# Shaping a minibinder for a MarR family regulator

The target is a MarR family transcriptional regulator from Burkholderiales.

Target sequence: MENMKTPTDSQLMAVSAALPVLARAYRAAADKVLAGYGLSQATAWPVILAGRLGDGLRQGALAEALGIEGPSLVRLLDHLVSAGLIERREDPSDRRARTLHLTESGQALRAKLEDVLTRIRRELFKGIDADDVAACLRVFEQLTLALAQGVPMPDGLRPEPAGTRAGRDGHALERAAGEKASGKP

Starting binder: SIEDQIEILRRILKNGNLSPSQRKRAETFLRQLEEADDSGDDSEEAGRLYKSAAQFARFLLIQ

Computed backbone of the complex, before any changes:
């Protein structure tokens, strides 16, 4: 199966290790720039997504788009409403039909955020060939779908003789409990 | 919820700047979610469909 070069284990390790490192570095860079405007990504993405998805978006749909649980979104929305960026309406006939509406200030903030983020992306990707970016997008799309499915382990995992630390116990459960508002558990 | 994810995909298709292949995949996910929702399908396959659609939608939205 070597019609085109199969990635080496070294390449796979390098890409896999790069993903979380790049995600943190990118977030830190964007946060620094946004902080210069008095903004944060935690505030930015709810406003951006509410704008991209359009007026009257259901509150549950925004939580879904952000990848967070409803109670976490409620806390974020309380802040955004207090800041005058989003208005919330209730539909008495459907308790899940609370809808979100960017205010004039919210729309202005969204426009500023989109512009700042676009400028950051242009600088970071300067000099990178469009074909390479397109290939990267294809890879990321495939990985996104595979990870959503819970990639099956080939032939099952072999036990390690020295005590496989099998656990999902030591780590993820403690953090998954309630802090999903930022889009990262 | 599946209803929330259906709303997201409808809005992405209405408002989004999608490549032809991304549009086709979003349309396929939307159809499949609507069918699962209409039939009350709560199988493992419906759950996997939902998770895949949600992750794909987020991938499209974060650009």
């Amino acid at each position: 199966m070597e019609n085109m070069k199969t990635p080496t284990d070294s390449q796979l390790m390098a890409v896999s290790a790069a993903l979380p490192v790049l995600a943190r570095a990118y977030r830190a860079a964007a946060d620094k720039v946004l902080a210069g405007y008095g903004l944060s990504q935690a505030t930015a993405w709810p406003v951006i997504l509410a704008g991209r998805l359009g007026d009257g978006l259901r509150q549950g749909a925004l939580a879904e788009a952000l990848g967070i649980e409803g109670p976490s979104l409620v806390r974020l929305l309380d802040h955004l409403v207090s800041a005058g960026l989003i208005e919330r309406r209730e539909d008495p006939s459907d308790r899940r039909a609370r809808t979100l509406h960017l205010t004039e200030s919210g729309q202005a903030l969204r426009a500023k955020l989109e512009d700042v983020l676009t400028r950051i992306r242009r600088e970071l990707f300067k000099g990178i060939d469009a074909d390479d970016v397109a290939a990267c997008l294809r890879v990321f799309e495939q990985l996104t779908l595979a990870l959503a499915q819970g990639v099956p382990m080939p032939d099952g995992l072999r036990p390690e003789p020295a005590g496989t630390r099998a656990g999902r116990d030591g780590h993820a459960l403690e953090r998954a409990a309630g802090e999903k508002a930022s889009g990262k558990p | 919820s599946i209803e929330d994810q259906i709303e997201i995909l409808r809005r992405i298709l209405k408002n989004g700047n999608l490549s032809p292949s991304q549009r086709k995949r979003a349309e396929t996910f939307l159809r499949q979610l609507e069918e699962a929702d209409d039939s009350g399908d709560d199988s493992e396959e419906a759950g996997r469909l939902y998770k895949s659609a949600a992750q794909f939608a987020r991938f499209l939205l974060i650009q």

All structures and binding changes here are computed predictions, not measurements.

## The target's L53 region and the binder's third helix

The first mutant is R11N+R25K+F56V+I62T. Binder R11 hydrogen-bonds to the target backbone from L53 to G56, R25 and F56 rest against target L145, and I62 grazes target W45. The set is predicted to weaken binding. N11 reaches only L53, and positions 25 and 56 largely let go, although T62 meets W45. Asparagine is probably too short to replace arginine here.

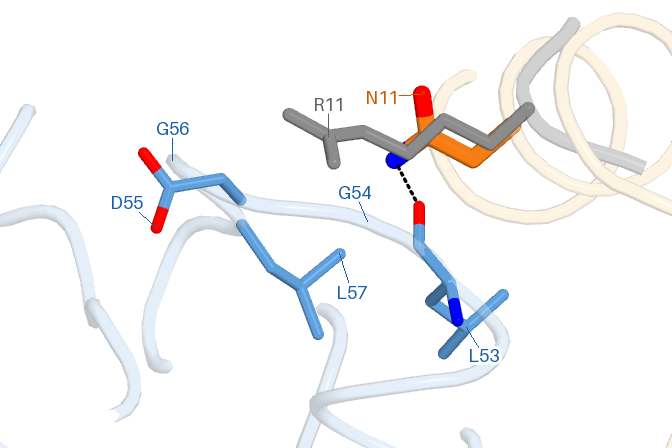
R11N beside target L53 to L57, with the old side chain gray, the new one orange and target residues blue. Here and below, any dashes link polar atoms that lie close in one sampled model; the text counts only contacts that most of the models share.

Next is K51L+F56L+L61F+I62A. Binder F56 lies against target E141 and L145, and L61 against target L53, while K51 and I62 make glancing contacts. The predicted effect is destabilizing. L56 keeps its partners, but F61 trades L53 for target L49 and A65. That trade may cost, as may shrinking position 62.

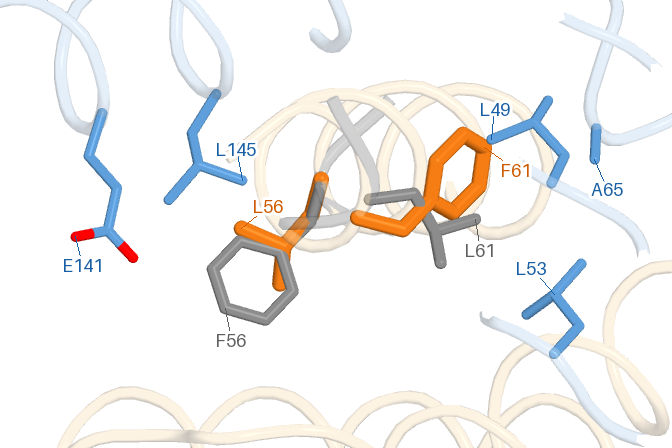
L61F and F56L with target L49, L53, A65, E141 and L145.

In R25A+R48E+A54R+Q63S, binder R25 gives up a place against target L145. R48 has no lasting contact, A54 skims target E64, and Q63's backbone bonds to target R121. The modelled complex appears more stable, and this becomes the parent sequence. The binder repositions: S63's backbone also bonds to target R52, and binder S19 and S21 bond to target E141. These bonds may outweigh the packing lost by binder F29, Q55 and F59, though no single substitution can be credited.

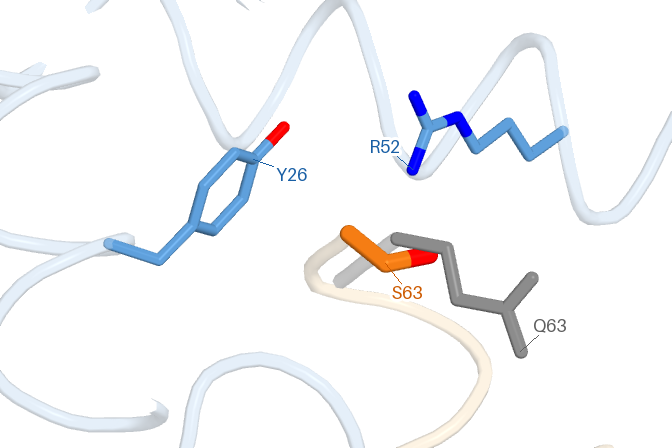
Q63S near target Y26 and R52, with the old binder laid onto the new pose.

## Around target E64

Q5E+I8V+S21G+E35A changes binder I8, which sits against target A61, E64 and A65, and S21, which bonds to target E141. Q5 brushes target E64, and E35 is free. Binding is predicted to stay about level, so the parent stays. In a shifted pose, V8 retains A61 and E64, E5 brings like charge near E64, and G21 loses its bonds. Those bonds seem dispensable.

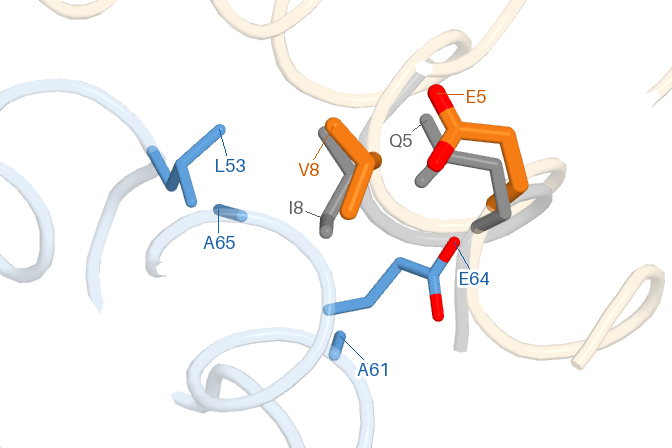
I8V and Q5E with target L53, A61, E64 and A65.

D4Q+Q55W replaces binder D4, which lies against target G60 and A61 and near the like charge of E64, and Q55, now without a steady partner. The computed verdict is weaker binding. Q4 keeps the packing without the charge, and W55 reaches target L147 and P185 as the binder moves. The contacts do not explain the loss.

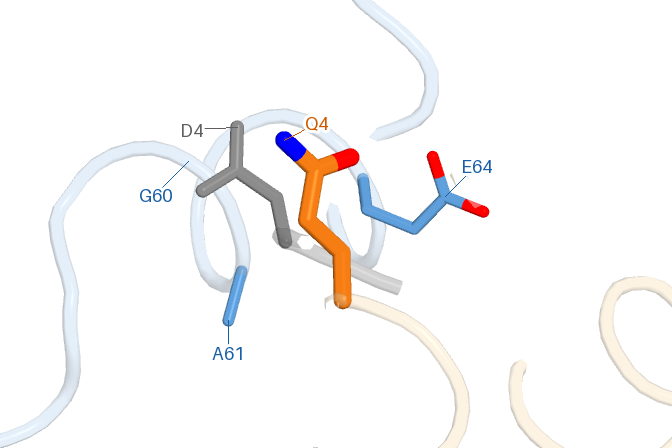
D4Q beside target G60, A61 and E64.

With P20K+Y50M+F59Y+I62M, the contacts at stake are binder Y50's hydrogen bond to target E64 and I62's packing against target R27 and W45. P20 grazes target E141, and F59 is unengaged. The modelled complex is about as stable as the parent's, which is retained. M62 extends to target L49 and L66, and binder R54 forms a salt bridge with E64, perhaps offsetting the bond that M50 cannot make.

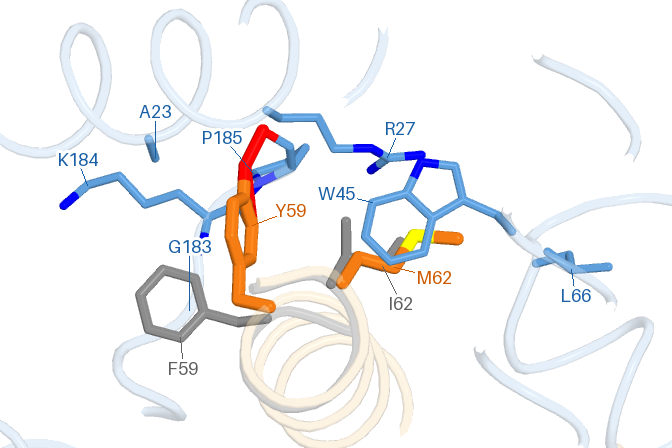
I62M and F59Y with target residues including R27, W45 and L66.

## The target's W45–L53 surface and the loop beyond it

Q5E+Q55F+L61F+I62E alters binder L61, against target L53, and I62, against target R27 and W45, along with the peripheral Q5 and Q55. It is predicted to harm binding. The binder moves, and F55 finds target L147, but F61 again leaves L53 and E62 loses W45. A carboxylate probably suits this largely hydrophobic patch poorly.

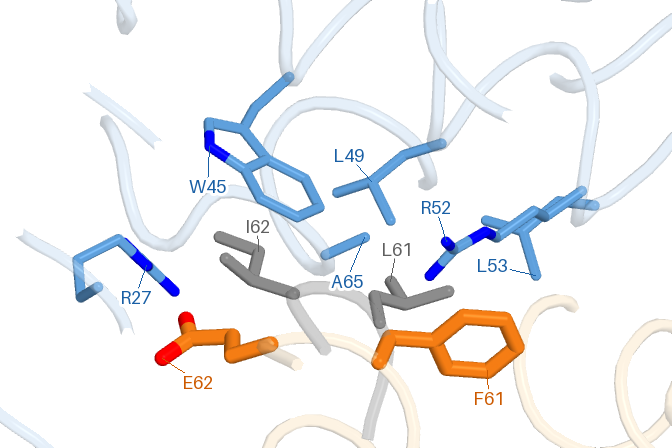
L61F and I62E with target R27, W45, L49, R52, L53 and A65.

E7L+L61Q removes binder E7, which forms a salt bridge with target R58 and bonds to its backbone, and L61, the neighbor of target L53. The prediction is strongly destabilizing. L7 only leans on R58, while Q61 lies against target L49 instead. Both look chemically mismatched: grease replaces a charge pair, and a polar group replaces hydrophobic packing.

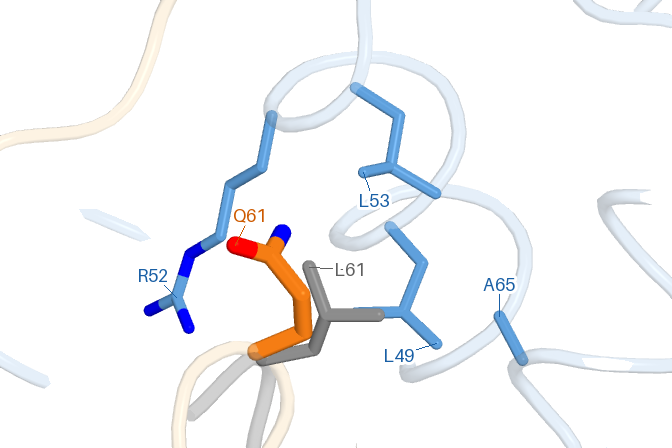
L61Q with target L49, R52, L53 and A65.

E3L+R11N+Q22W+L61P changes binder R11 and L61, both in contact with target L53, plus the lightly engaged E3 and Q22. The modelled complex is far less stable. In the altered pose, W22 gains target F140, E141 and T144, but N11 makes no hydrogen bonds to the loop and P61 loses L53. The new packing apparently cannot compensate, and proline may also distort the helix.

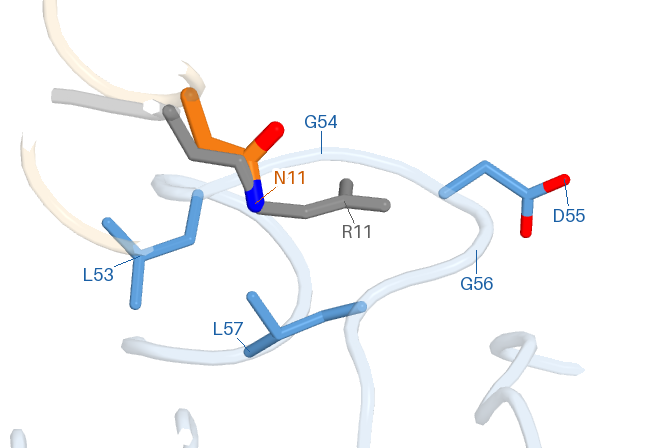
R11N beside target L53, G54, D55, G56 and L57.

## The binder's first helix and its neighbors

In D4Y+Q5Y+I12F+K24Q, binder D4 and Q5 start near target E64, I12 skims target L53, and K24 rests on target L145. Predicted binding falls sharply. Both tyrosines contact E64, but binder S1 and Y50 lose their bonds to it, and F12 and Q24 have no steady partners. The bulky rings may crowd out existing interactions.

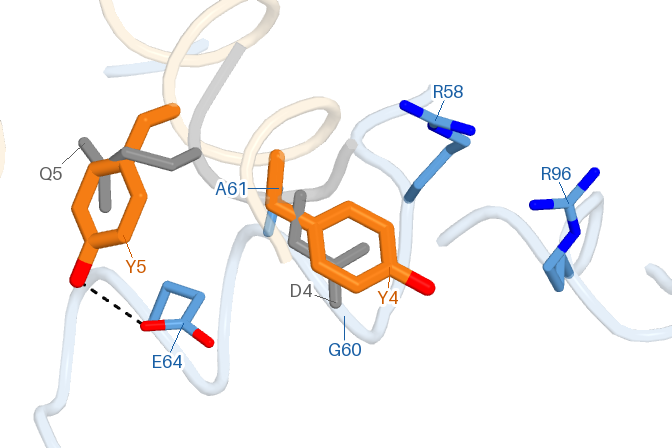
D4Y and Q5Y with target R58, G60, A61, E64 and R96.

R11P+R54E+F56W+R58K replaces binder R11, with its loop bonds, and binder R58, which bonds to the backbone of target E64. Binder R54 and F56 lightly touch target E64 and T144, respectively. The computed effect is heavily destabilizing. The binder shifts and W56 settles against T144, but P11 and K58 lose their hydrogen bonds and E54 brings like charge to E64. Proline, which cannot donate a hydrogen bond and disrupts helices, is a likely contributor.

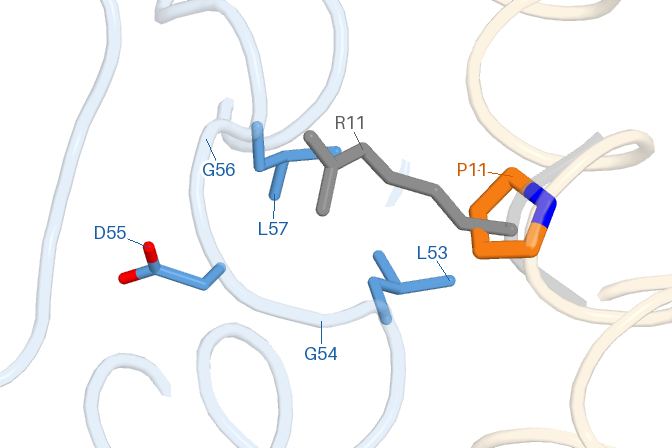
R11P beside the target stretch from L53 to L57.

E3G+D4R+I8Q+N15G changes binder D4 and I8, both against target A61 and E64, and N15, bonded to the backbone of target L53. E3 grazes target R58. The modelled complex is much less stable than the parent's. In a displaced pose, R4 keeps only target G60, Q8 only target A65, and neither glycine holds a contact. Lost packing and a more flexible helix could both matter.

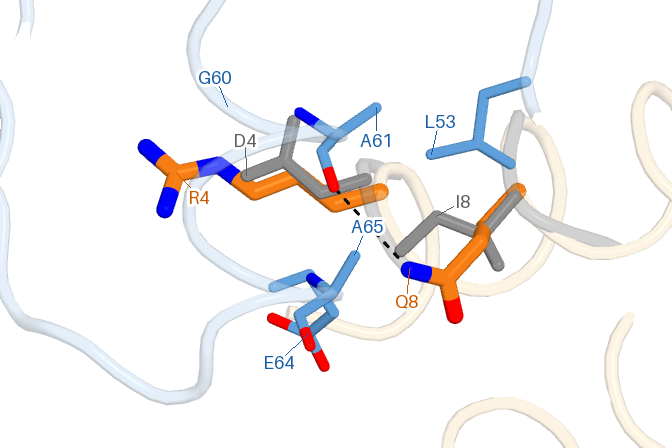
D4R and I8Q with target L53, G60, A61, E64 and A65.

I12E+P20G involves two marginal contacts, binder I12 with target L53 and P20 with target E141. The pair is predicted to impair binding. E12 presses closer to L53, and G20 loses touch. A charge against leucine, or a floppier start to the second helix, might be responsible.

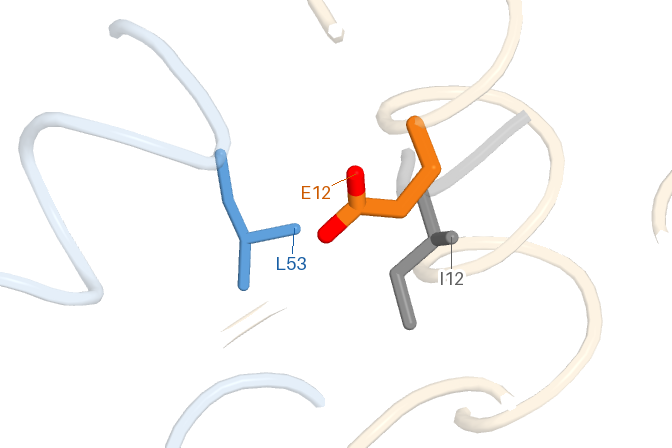
I12E beside target L53.

## The binder's second and third helices

S21A+R54E+F56Y+I62S alters binder S21, bonded to target E141, and I62, against target R27 and W45, plus the lightly engaged R54 and F56. The prediction is destabilizing. The binder resettles with A21 still against E141, but S62 only skims its partners and E54 sits near target E64. Lost bulk and charge repulsion are plausible causes.

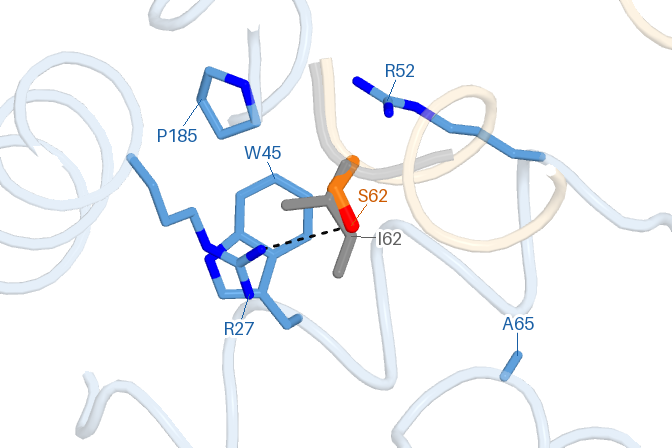
I62S with target R27, W45, R52, A65 and P185.

S1T+R11V+A25Y+Y50W changes binder S1 and Y50, both bonded to target E64, the loop-binding R11, and A25, which grazes target T144 and A148. The modelled complex is far less stable. Despite a shift, T1 and W50 preserve their bonds, and Y25 gains target L145 and Q149. V11 cannot bond to the loop, again pointing to a need for arginine.

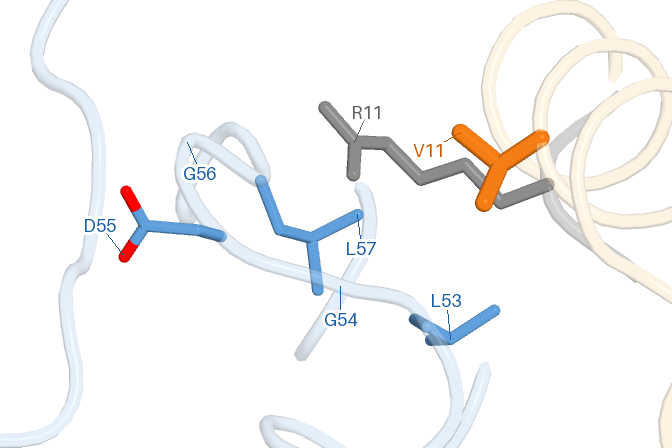
R11V beside target L53 through L57.

In R54N+R58E+L61I+S63E, binder R54 starts near target E64, and binder R58 bonds to that residue's backbone. L61 contacts target L53, and S63's backbone bonds to target R52 and R121. A large drop in binding is predicted. The binder moves: N54 bonds to E64, E58 pairs with target R27, and I61 keeps L53, while positions 58 and 63 lose their bonds to E64 and R52. Those losses may matter, but the contacts hardly explain so large a drop.

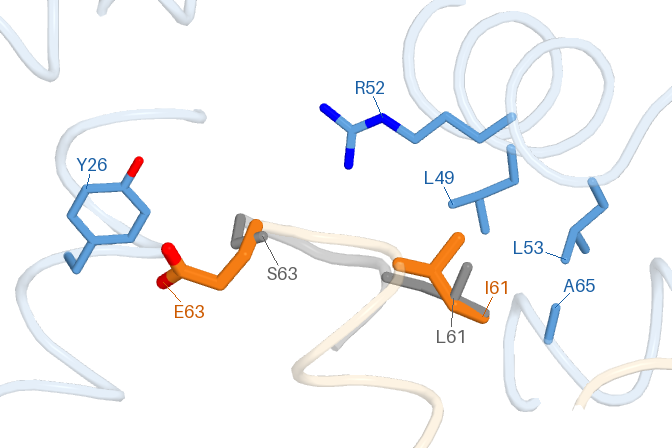
L61I and S63E with target Y26, L49, R52, L53 and A65.

S21A+I62F replaces binder S21, bonded to target E141, and I62, against target R27 and W45. The modelled complex appears more stable, and the mutant becomes the parent sequence. A21 keeps a backbone bond to E141 and nestles against target T144 and L145. F62 adds target L49 and L66, and binder R58 gains a bond to the backbone of target A65. The ring probably fills the hydrophobic patch well, although neither substitution is tested alone.

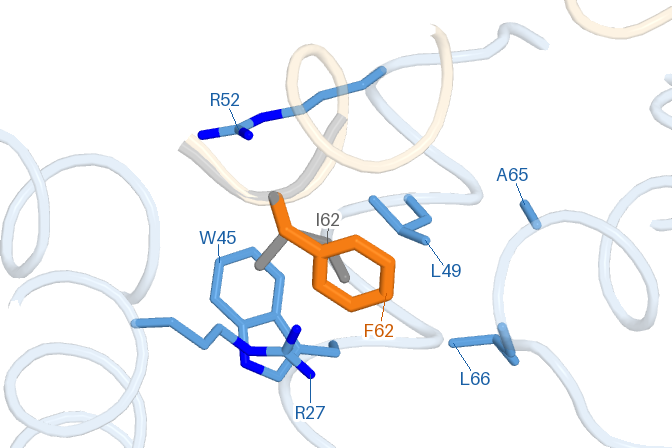
I62F with target R27, W45, L49, R52, A65 and L66.

## The whole interface

The best design by prediction carries S21A+R25A+R48E+A54R+I62F+Q63S, and its interface is modelled with confidence.

Final binder: SIEDQIEILRRILKNGNLSPAQRKAAETFLRQLEEADDSGDDSEEAGELYKSARQFARFLLFS

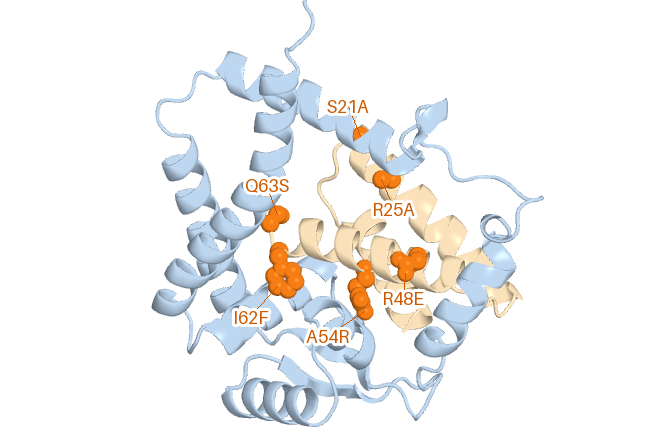
The final complex, target pale blue and binder pale orange, with side chains that differ from the start as orange spheres.

Since substitutions come in groups, the preferences at each position are inferences. The predictions favor arginine at binder position 11, bonding along the target backbone from L53 to G56, with N15 alongside. They favor leucine at 61 against target L49 and L53, and a large hydrophobic residue at 62, notably phenylalanine, against target R27, W45, L49 and L66.

Around target R58 to A65, they favor keeping binder D4, E7, Y50 and R58, with a branched hydrophobic residue at 8. Small residues suit position 21, beside target E141, and position 63, whose backbone bonds to target R52 and R121.

They disfavor replacing R11 or L61, small or polar residues at 62, glutamate at 54 near target E64, and glycine or proline in the first helix. Extra aromatic contacts around target F140 to Q149 are not predicted to make up for losing R11.